Nanobody replacements against a Nudix hydrolase

The surface this nanobody covers is a stretch of β-strands and neighbouring loops on a Nudix hydrolase domain-containing protein from the Microgenomates group. The structures and binding effects described here are computed, and however believable, none has been measured.

Target: MGHSVFIILVTGVLRDGQDRILLLKRSKTNKNFQEYWQLPEGKMEFGEQPRETLARELDEELGLELRSAGSFNVCSKTFSAAGKQLHLLRVIMSTRYKGKILLSKEHSEYKWVDPAQARKMPKLVPGIKEVLTLLNR

Starting nanobody: EVQLVESGGGLVQPGGSLRLSCAASDYSLINFILGWYRQAPGKGREFVAAIESDGSAHYADSVKGRFTISRDNSKNTVYLQMNSLRAEDTAVYYCAAFPDYLIDLYYWGQGTQVTVSS

Folding the sequences together gives this model.
């Protein structure tokens, strides 16, 4: 039959001194969900550890240096397409960082939001509500 | 090869209605987010509407109130009901399917032309 393909996503949870989490607004130049809010997230490349993926994404998207990555949660889903099974794994990492945010062209705005209020935001990228729910557990 | 097949496009006068359909062959869409995008000549592909597996719908501001997305998981099909059509809705409309965990991974149909003109 078809082969299984794994895709690993690394999602960073950055907090400020008031326990608010960082959300990023997708720019108008993105191909989908323009101006929707998401967490910092990257696709793991072959040979990377999760913290390496996180460090790369912080640098590329936020201009931040990863200091440490702590406690995390993990979730996954499977999808079937074209005779293949897709197994998506999301590694959610508590993220310590250094520096000031400097957004890439991929995001037009950032926001520090209390987690409870983040769940109520109107334009969240699909799947982000699930991640926010895991943070409240 | 994964095929999403759109149908229901055509020529319509301003103020008219069309209903687009999109079905997948050879795989189930039940766990996917399903969406509609459009591309006018000389422009980039633009988000129109999306519907999650639980039925939650999302719309671009330019179509909210005029278009309705729906899905029928038993028929492996997504629909776009387009009412109060305007000239600026003229475009090739594309069906898309993607996982809710990874919105940057998606499968596209070949598109169906919608033309709104008098």
């Amino acid at each position: 039959m078809g082969h299984s393909v794994f895709i690993i996503l690394v999602t960073g949870v950055l907090r400020d001194g008031q326990d608010r989490i960082l959300l990023l607004k997708r720019s108008k130049t993105n191909k989908n969900f323009q101006e929707y809010w998401q967490l910092p997230e990257g696709k793991m490349e072959f040979g990377e550890q999760p913290r390496e993926t996180l460090a790369r994404e912080l640098d590329e998207e936020l201009g931040l240096e990863l200091r440490s990555a702590g406690s995390f949660n993990v979730c996954s889903k499977t999808f079937s397409a074209a005779g293949k099974q897709l197994h998506l794994l999301r590694v959610i990492m508590s993220t310590r960082y250094k520096g000031k945010i400097l957004l890439s062209k991929e995001h037009s705005e950032y926001k520090w939001v209390d987690p409870a209020q983040a769940r109520k935001m109107p334009k969240l990228v699909p799947g982000i509500k699930e991640v926010l729910t895991l943070l409240n557990r | 090869e994964v095929q999403l097949v759109e149908s229901g496009g055509g020529l319509v006068q301003p103020g008219g209605s069309l209903r687009l359909s999109c079905a997948a062959s050879d795989y189930s869409l039940i766990n996917f987010i399903l969406g509609w995008y459009r591309q006018a000549p000389g422009k980039g592909r633009e988000f129109v509407a999306a519907i999650e597996s639980d039925g939650s719908a999302h719309y671009a501001d330019s179509v909210k109130g005029r278009f309705t997305i729906s899905r029928d998981n038993s028929k492996n099909t997504v629909y776009l009901q387009m009412n109060s059509l305007r000239a600026e809705d003229t475009a090739v409309y594309y069906c898309a399917a993607f996982p809710d965990y990874l919105i940057d991974l998606y499968y596209w149909g070949q598109g169906t032309q919608v033309t709104v003109s008098s």

Numbering runs sequentially along each chain, without an antibody scheme. Every replacement is made in the binder, on the incumbent, meaning the best design so far.

1. How does L102→F/Y107→D, in CDR3, compare with the starting design? Prediction: The variant is expected to bind worse. Neither design can be placed reliably on the target, so contacts offer no explanation.

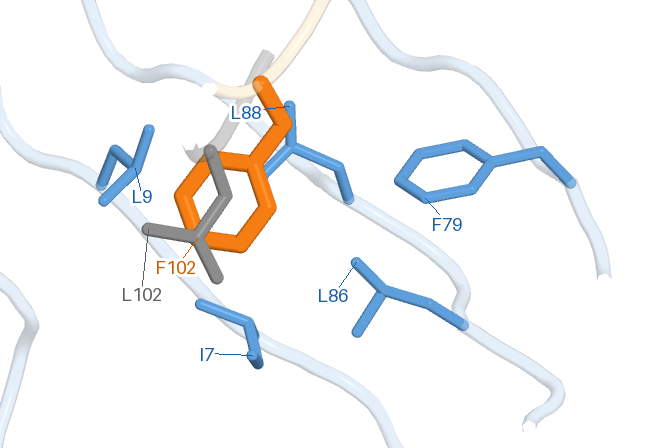
L102→F near target I7, L9 and L88, with the old side chain gray, the new one orange and target residues blue. Here and below, any dashes link polar atoms that lie close in one sampled model; the discussion ignores those that don't recur across predictions.

2. What does D100→Q/Y101→E do in the same loop? Prediction: Predicted affinity falls. A charge moves along the loop and an aromatic ring goes, but with both poses uncertain, the cause is unknown.

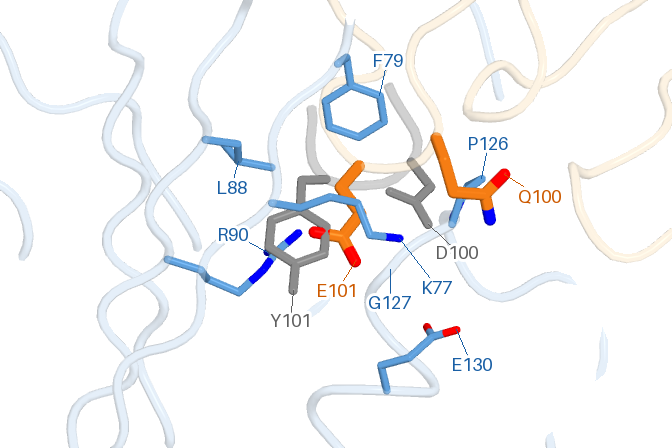
D100→Q/Y101→E near target L88, R90 and P126.

3. What follows from I103→T, also in CDR3? Prediction: The modelled interaction gets much stronger, and this variant becomes the incumbent. A well-defined pose emerges, with T103 resting against target I7. Threonine is smaller and more polar than isoleucine but keeps a methyl group, which may suit a snug spot beside that hydrophobic residue.

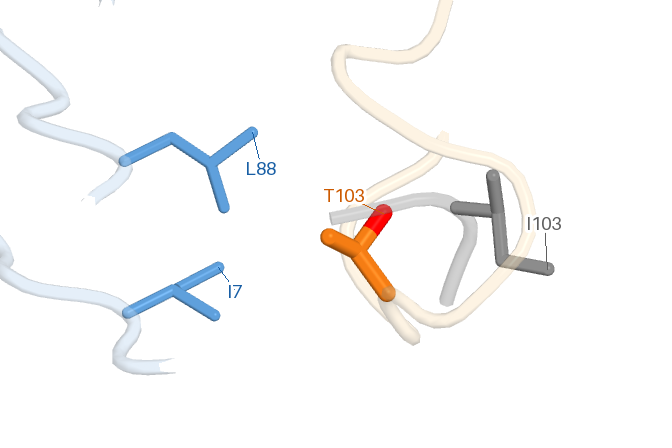
Overlay showing I103→T with target I7 and L88.

4. How does H58→Y/D104→E, spanning CDR2 and CDR3, fare? Prediction: Predicted affinity rises, and both replacements are carried forward. Y58 lies against target F33, Y36 and P126, as histidine did, and E104 keeps the salt bridge to target K43. Binder F47 now reaches target N32 and binder L105 meets target I7, while binder E52 loses its hydrogen bond to the target G127 backbone. A larger ring or a longer acid might help, but their shares cannot be separated.

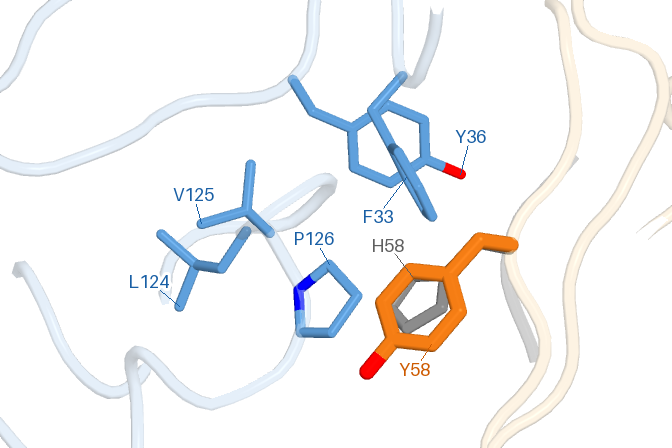
H58→Y with target F33, Y36 and P126.

5. What happens with E52→I/T103→L, in CDR2 and CDR3? Prediction: This variant is predicted to bind far worse. In the incumbent, E52 touches target P126 and T103 touches target I7; now no dependable pose remains. Leucine may be too bulky at 103, as isoleucine seemed to be, though the replacement at 52 could also be responsible.

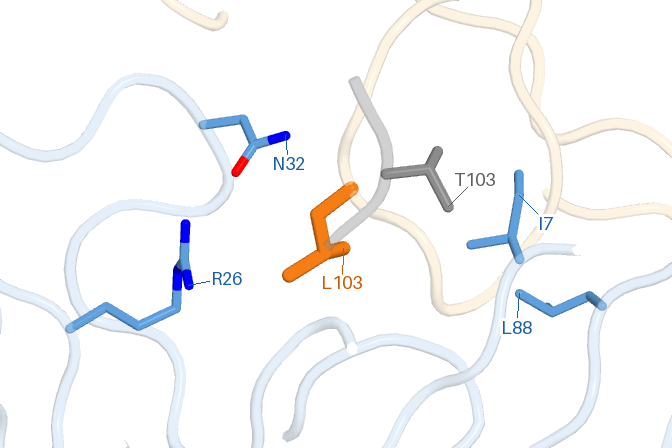
Overlay showing T103→L with target I7 and L88.

6. And with E52→V/T103→R at the same positions? Prediction: Predicted affinity falls steeply. V52 still meets target P126, but R103 leaves target I7 and only grazes target N32. Binder P99 gains target L86, while binder F47, D100 and Y101 lose contact with target N32, L9 and R26, respectively. A long, charged side chain plausibly fits poorly beside target I7, although it is not tested alone.

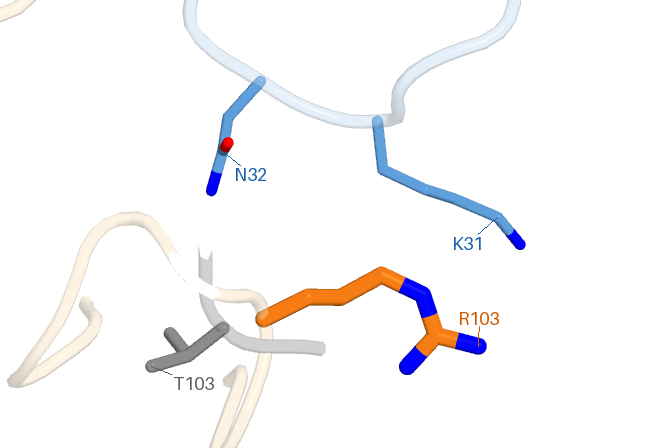
Overlay showing T103→R with target K31 and N32.

7. What is the effect of I33→F/T103→S, in CDR1 and CDR3? Prediction: The modelled interaction gets much weaker. Binder F33 keeps isoleucine's contact with target P126, whereas S103 hardly reaches target I7. Binder V2 and P99 gain contacts, and binder E52 and D100 lose some. Serine lacks threonine's methyl group, which may matter, but so may the added bulk at 33.

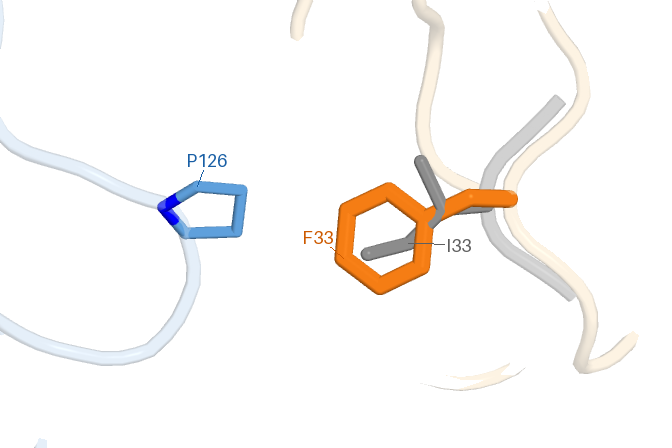
I33→F with target P126.

8. How does L105→D, in CDR3, affect the design? Prediction: Predicted affinity drops sharply. Leucine nestles against target I7 and L86, and with aspartate the pose becomes uncertain. These hydrocarbon side chains offer a carboxylate nothing to replace the water it would shed, a likely reason for the loss.

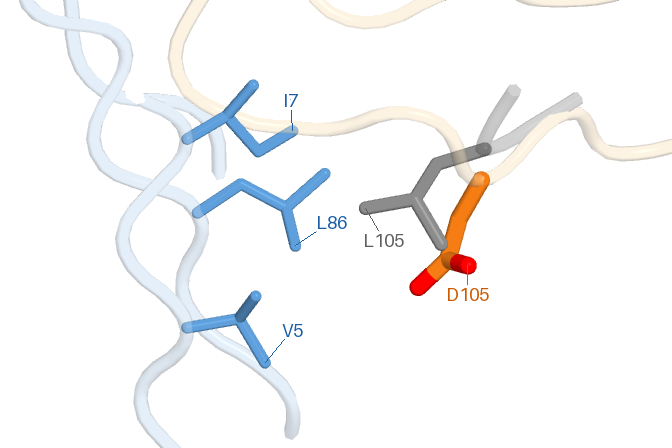
Overlay showing L105→D with target V5, I7 and L86.

9. What does Y101→F, removing a CDR3 hydroxyl, do? Prediction: The variant is predicted to bind worse. The ring stays against target R26, F33, Q38 and V125 but no longer touches target E41 or P126. The hydrogen bond to target E41 goes, as does a backbone hydrogen bond to target N32. Losing these polar links probably costs something in this setting.

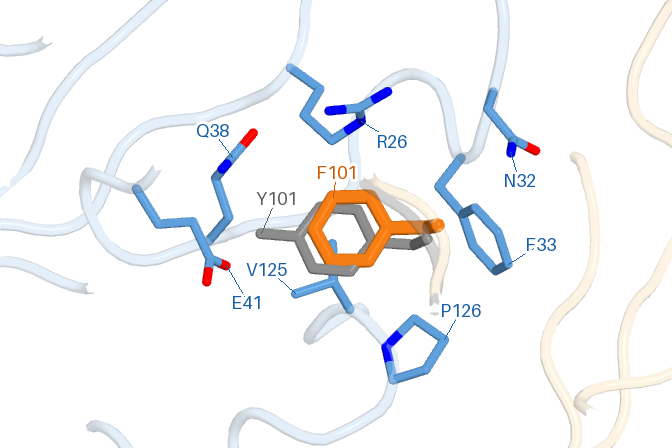
Y101→F with target R26, N32, F33 and E41.

10. How does F32→M/L105→Q, in CDR1 and CDR3, compare? Prediction: The modelled interaction weakens greatly. The incumbent sets F32 against target F79 and A81, and L105 against target I7 and L86; the variant cannot be placed with confidence. Trading a ring for a flexible chain, or leucine for a polar amide, could each spoil hydrophobic packing.

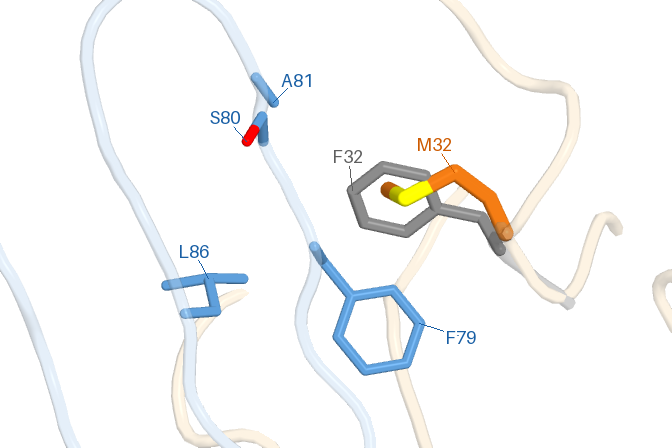
Overlay showing F32→M with target F79, A81 and L86.

11. What comes of Y58→R/L105→I, in CDR2 and CDR3? Prediction: Predicted affinity falls a long way. The pose that holds Y58 against target F33, Y36 and P126 is no longer reliable. Arginine puts a charge among those rings, while isoleucine stays hydrophobic but branches differently from leucine. Either may be the cause.

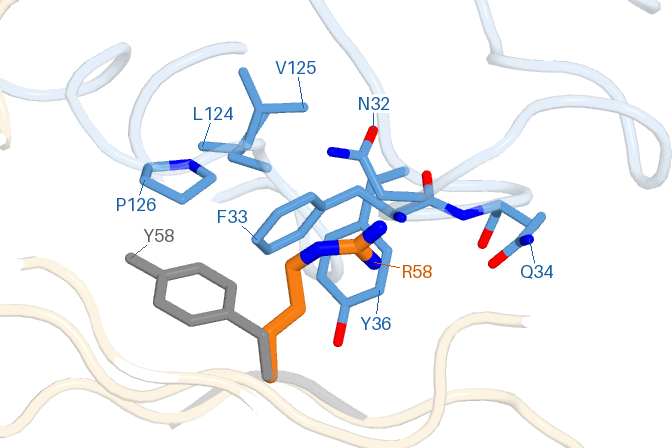
Overlay showing Y58→R with target F33, Y36 and P126.

12. What about P99→W/Y101→V, both in CDR3? Prediction: Much worse binding is predicted. P99 sits on target F79 and Y101 spans a broad patch including target R26, F33 and V125, but the variant has no settled pose. Tryptophan may crowd the site or alter the loop's shape, and valine is probably too small to stand in for a ring.

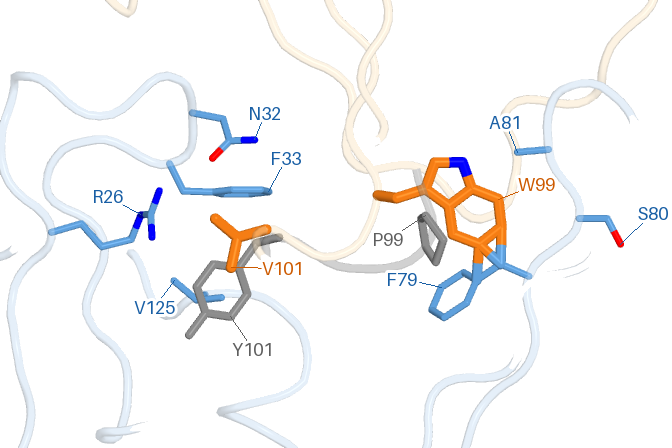
P99→W/Y101→V with target R26, F33, F79 and V125.

13. How does Y27→N/E104→L, in CDR1 and CDR3, fare? Prediction: Predicted affinity is about the same, and the incumbent stays. N27 gives up tyrosine's contact with target A81, and L104 merely brushes target K43, with no salt bridge. New hydrogen bonds from binder D26, S28 and F47 to the backbone of target A82, S80 and K31, respectively, may compensate.

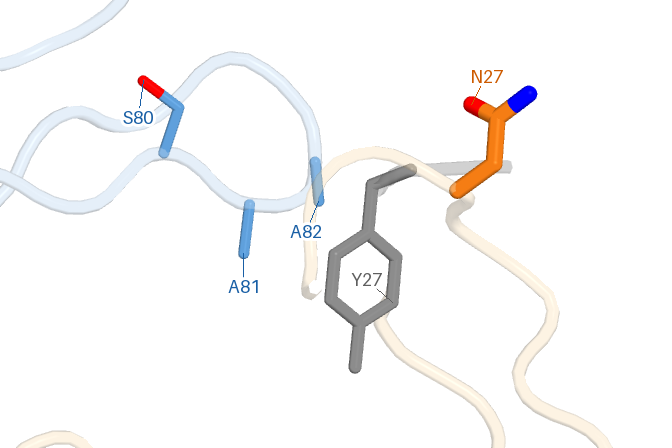
Y27→N with target S80, A81 and A82.

14. What results from F98→L/L105→D, within CDR3? Prediction: The modelled interaction is far weaker. With no trustworthy pose, neither the contact of F98 with target F33 nor those of L105 can be followed. L105→D does comparable damage alone, so this says little about position 98.

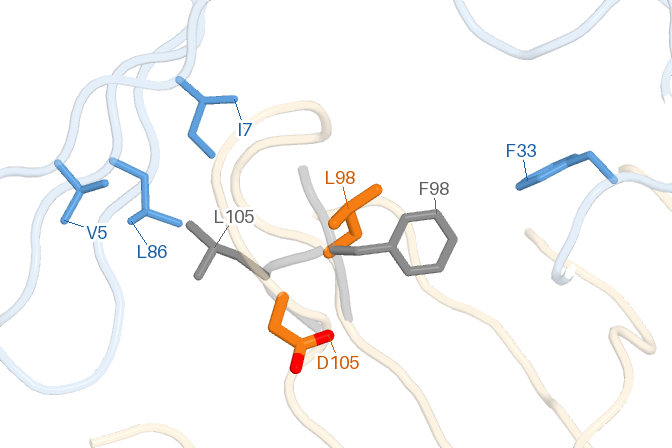
Overlay showing F98→L/L105→D with target I7, F33 and L86.

15. What does S28→T/Y101→F, in CDR1 and CDR3, do? Prediction: The variant is predicted to bind better and becomes the incumbent. T28, like serine, only skims target S80. F101 lacks the hydrogen bond to target E41, but holds target R26, F33 and V125 and this time keeps its backbone hydrogen bond to target N32. Binder F47 gains backbone hydrogen bonds to target K31 and Q34, and binder V2 meets target A81, while binder E52 and D100 each lose a contact. Since Y101→F alone is unfavorable, S28→T appears to make the difference, though its own contact does not explain how.

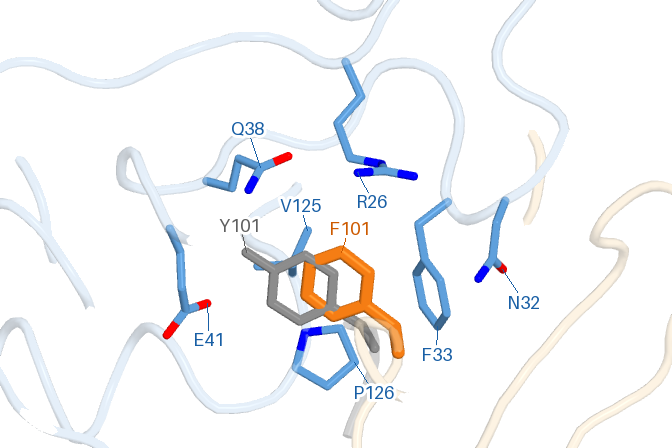
Y101→F with target R26, N32, F33 and V125.

16. What happens with Y58→E, in CDR2? Prediction: Predicted affinity falls heavily. Tyrosine lies against target F33, Y36 and P126, whereas glutamate leaves the pose in doubt. The patch seems to prefer a ring to a charge, which fits the histidine, tyrosine and arginine variants too.

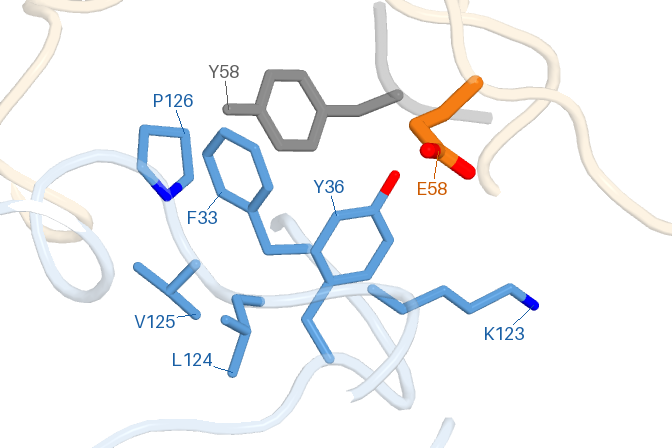
Overlay showing Y58→E with target F33, Y36 and P126.

17. How does N31→D/D100→L, in CDR1 and CDR3, compare? Prediction: This variant is predicted to bind far worse. D31 still touches target F79 but loses asparagine's hydrogen bond to the target T78 backbone. L100 keeps target L88 and adds target L9, yet forfeits the salt bridge to target R90. Binder D26 and T28 gain hydrogen bonds, while binder F47 loses one and binder L105 leaves target I7. The added hydrophobic contact apparently cannot offset these losses, though neither replacement is isolated.

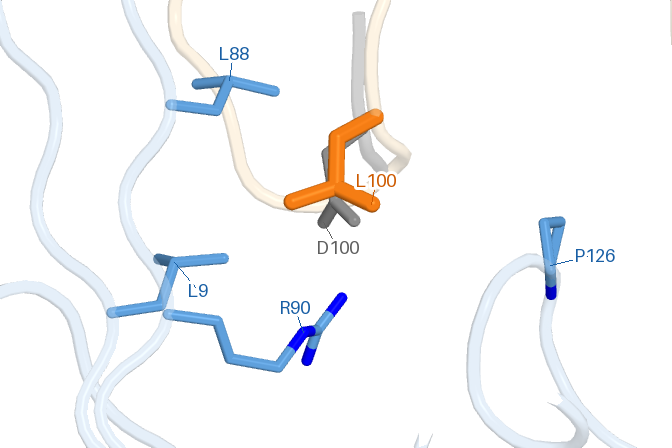
D100→L with target L9, L88 and R90.

The best design overall is variant 15, carrying S28→T/H58→Y/Y101→F/I103→T/D104→E. It has a confidently modelled interface and is predicted to bind far better than the start.

Final nanobody: EVQLVESGGGLVQPGGSLRLSCAASDYTLINFILGWYRQAPGKGREFVAAIESDGSAYYADSVKGRFTISRDNSKNTVYLQMNSLRAEDTAVYYCAAFPDFLTELYYWGQGTQVTVSS

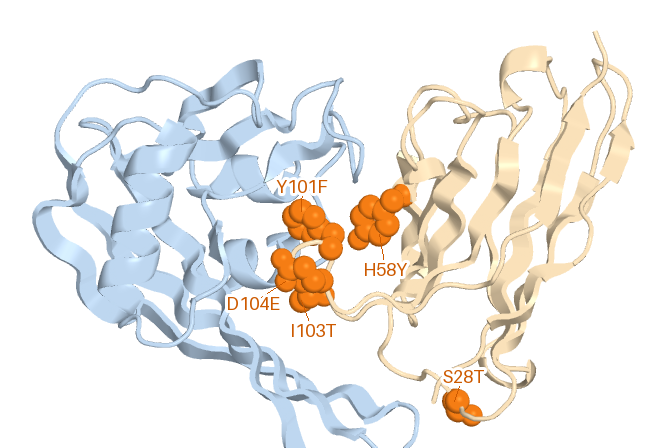
The final complex, with the target pale blue, the binder pale orange and side chains that differ from the start as orange spheres.

Against this target, the predictions favor a compact threonine at binder position 103 beside target I7, leucine at 105 against target I7 and L86, and tyrosine at 58 over target F33, Y36 and P126. They also favor a ring at 101 facing target R26, F33 and V125, with phenylalanine preferred only alongside binder T28. Less certainly, they support keeping binder F32 and P99 on target F79, binder N31 bonded to the target T78 backbone, and an acid at 100 paired with target R90. The salt bridge from binder E104 to target K43 looks more negotiable. The clearest things to avoid are acids at binder positions 58 and 105 and, probably, anything larger than threonine at 103.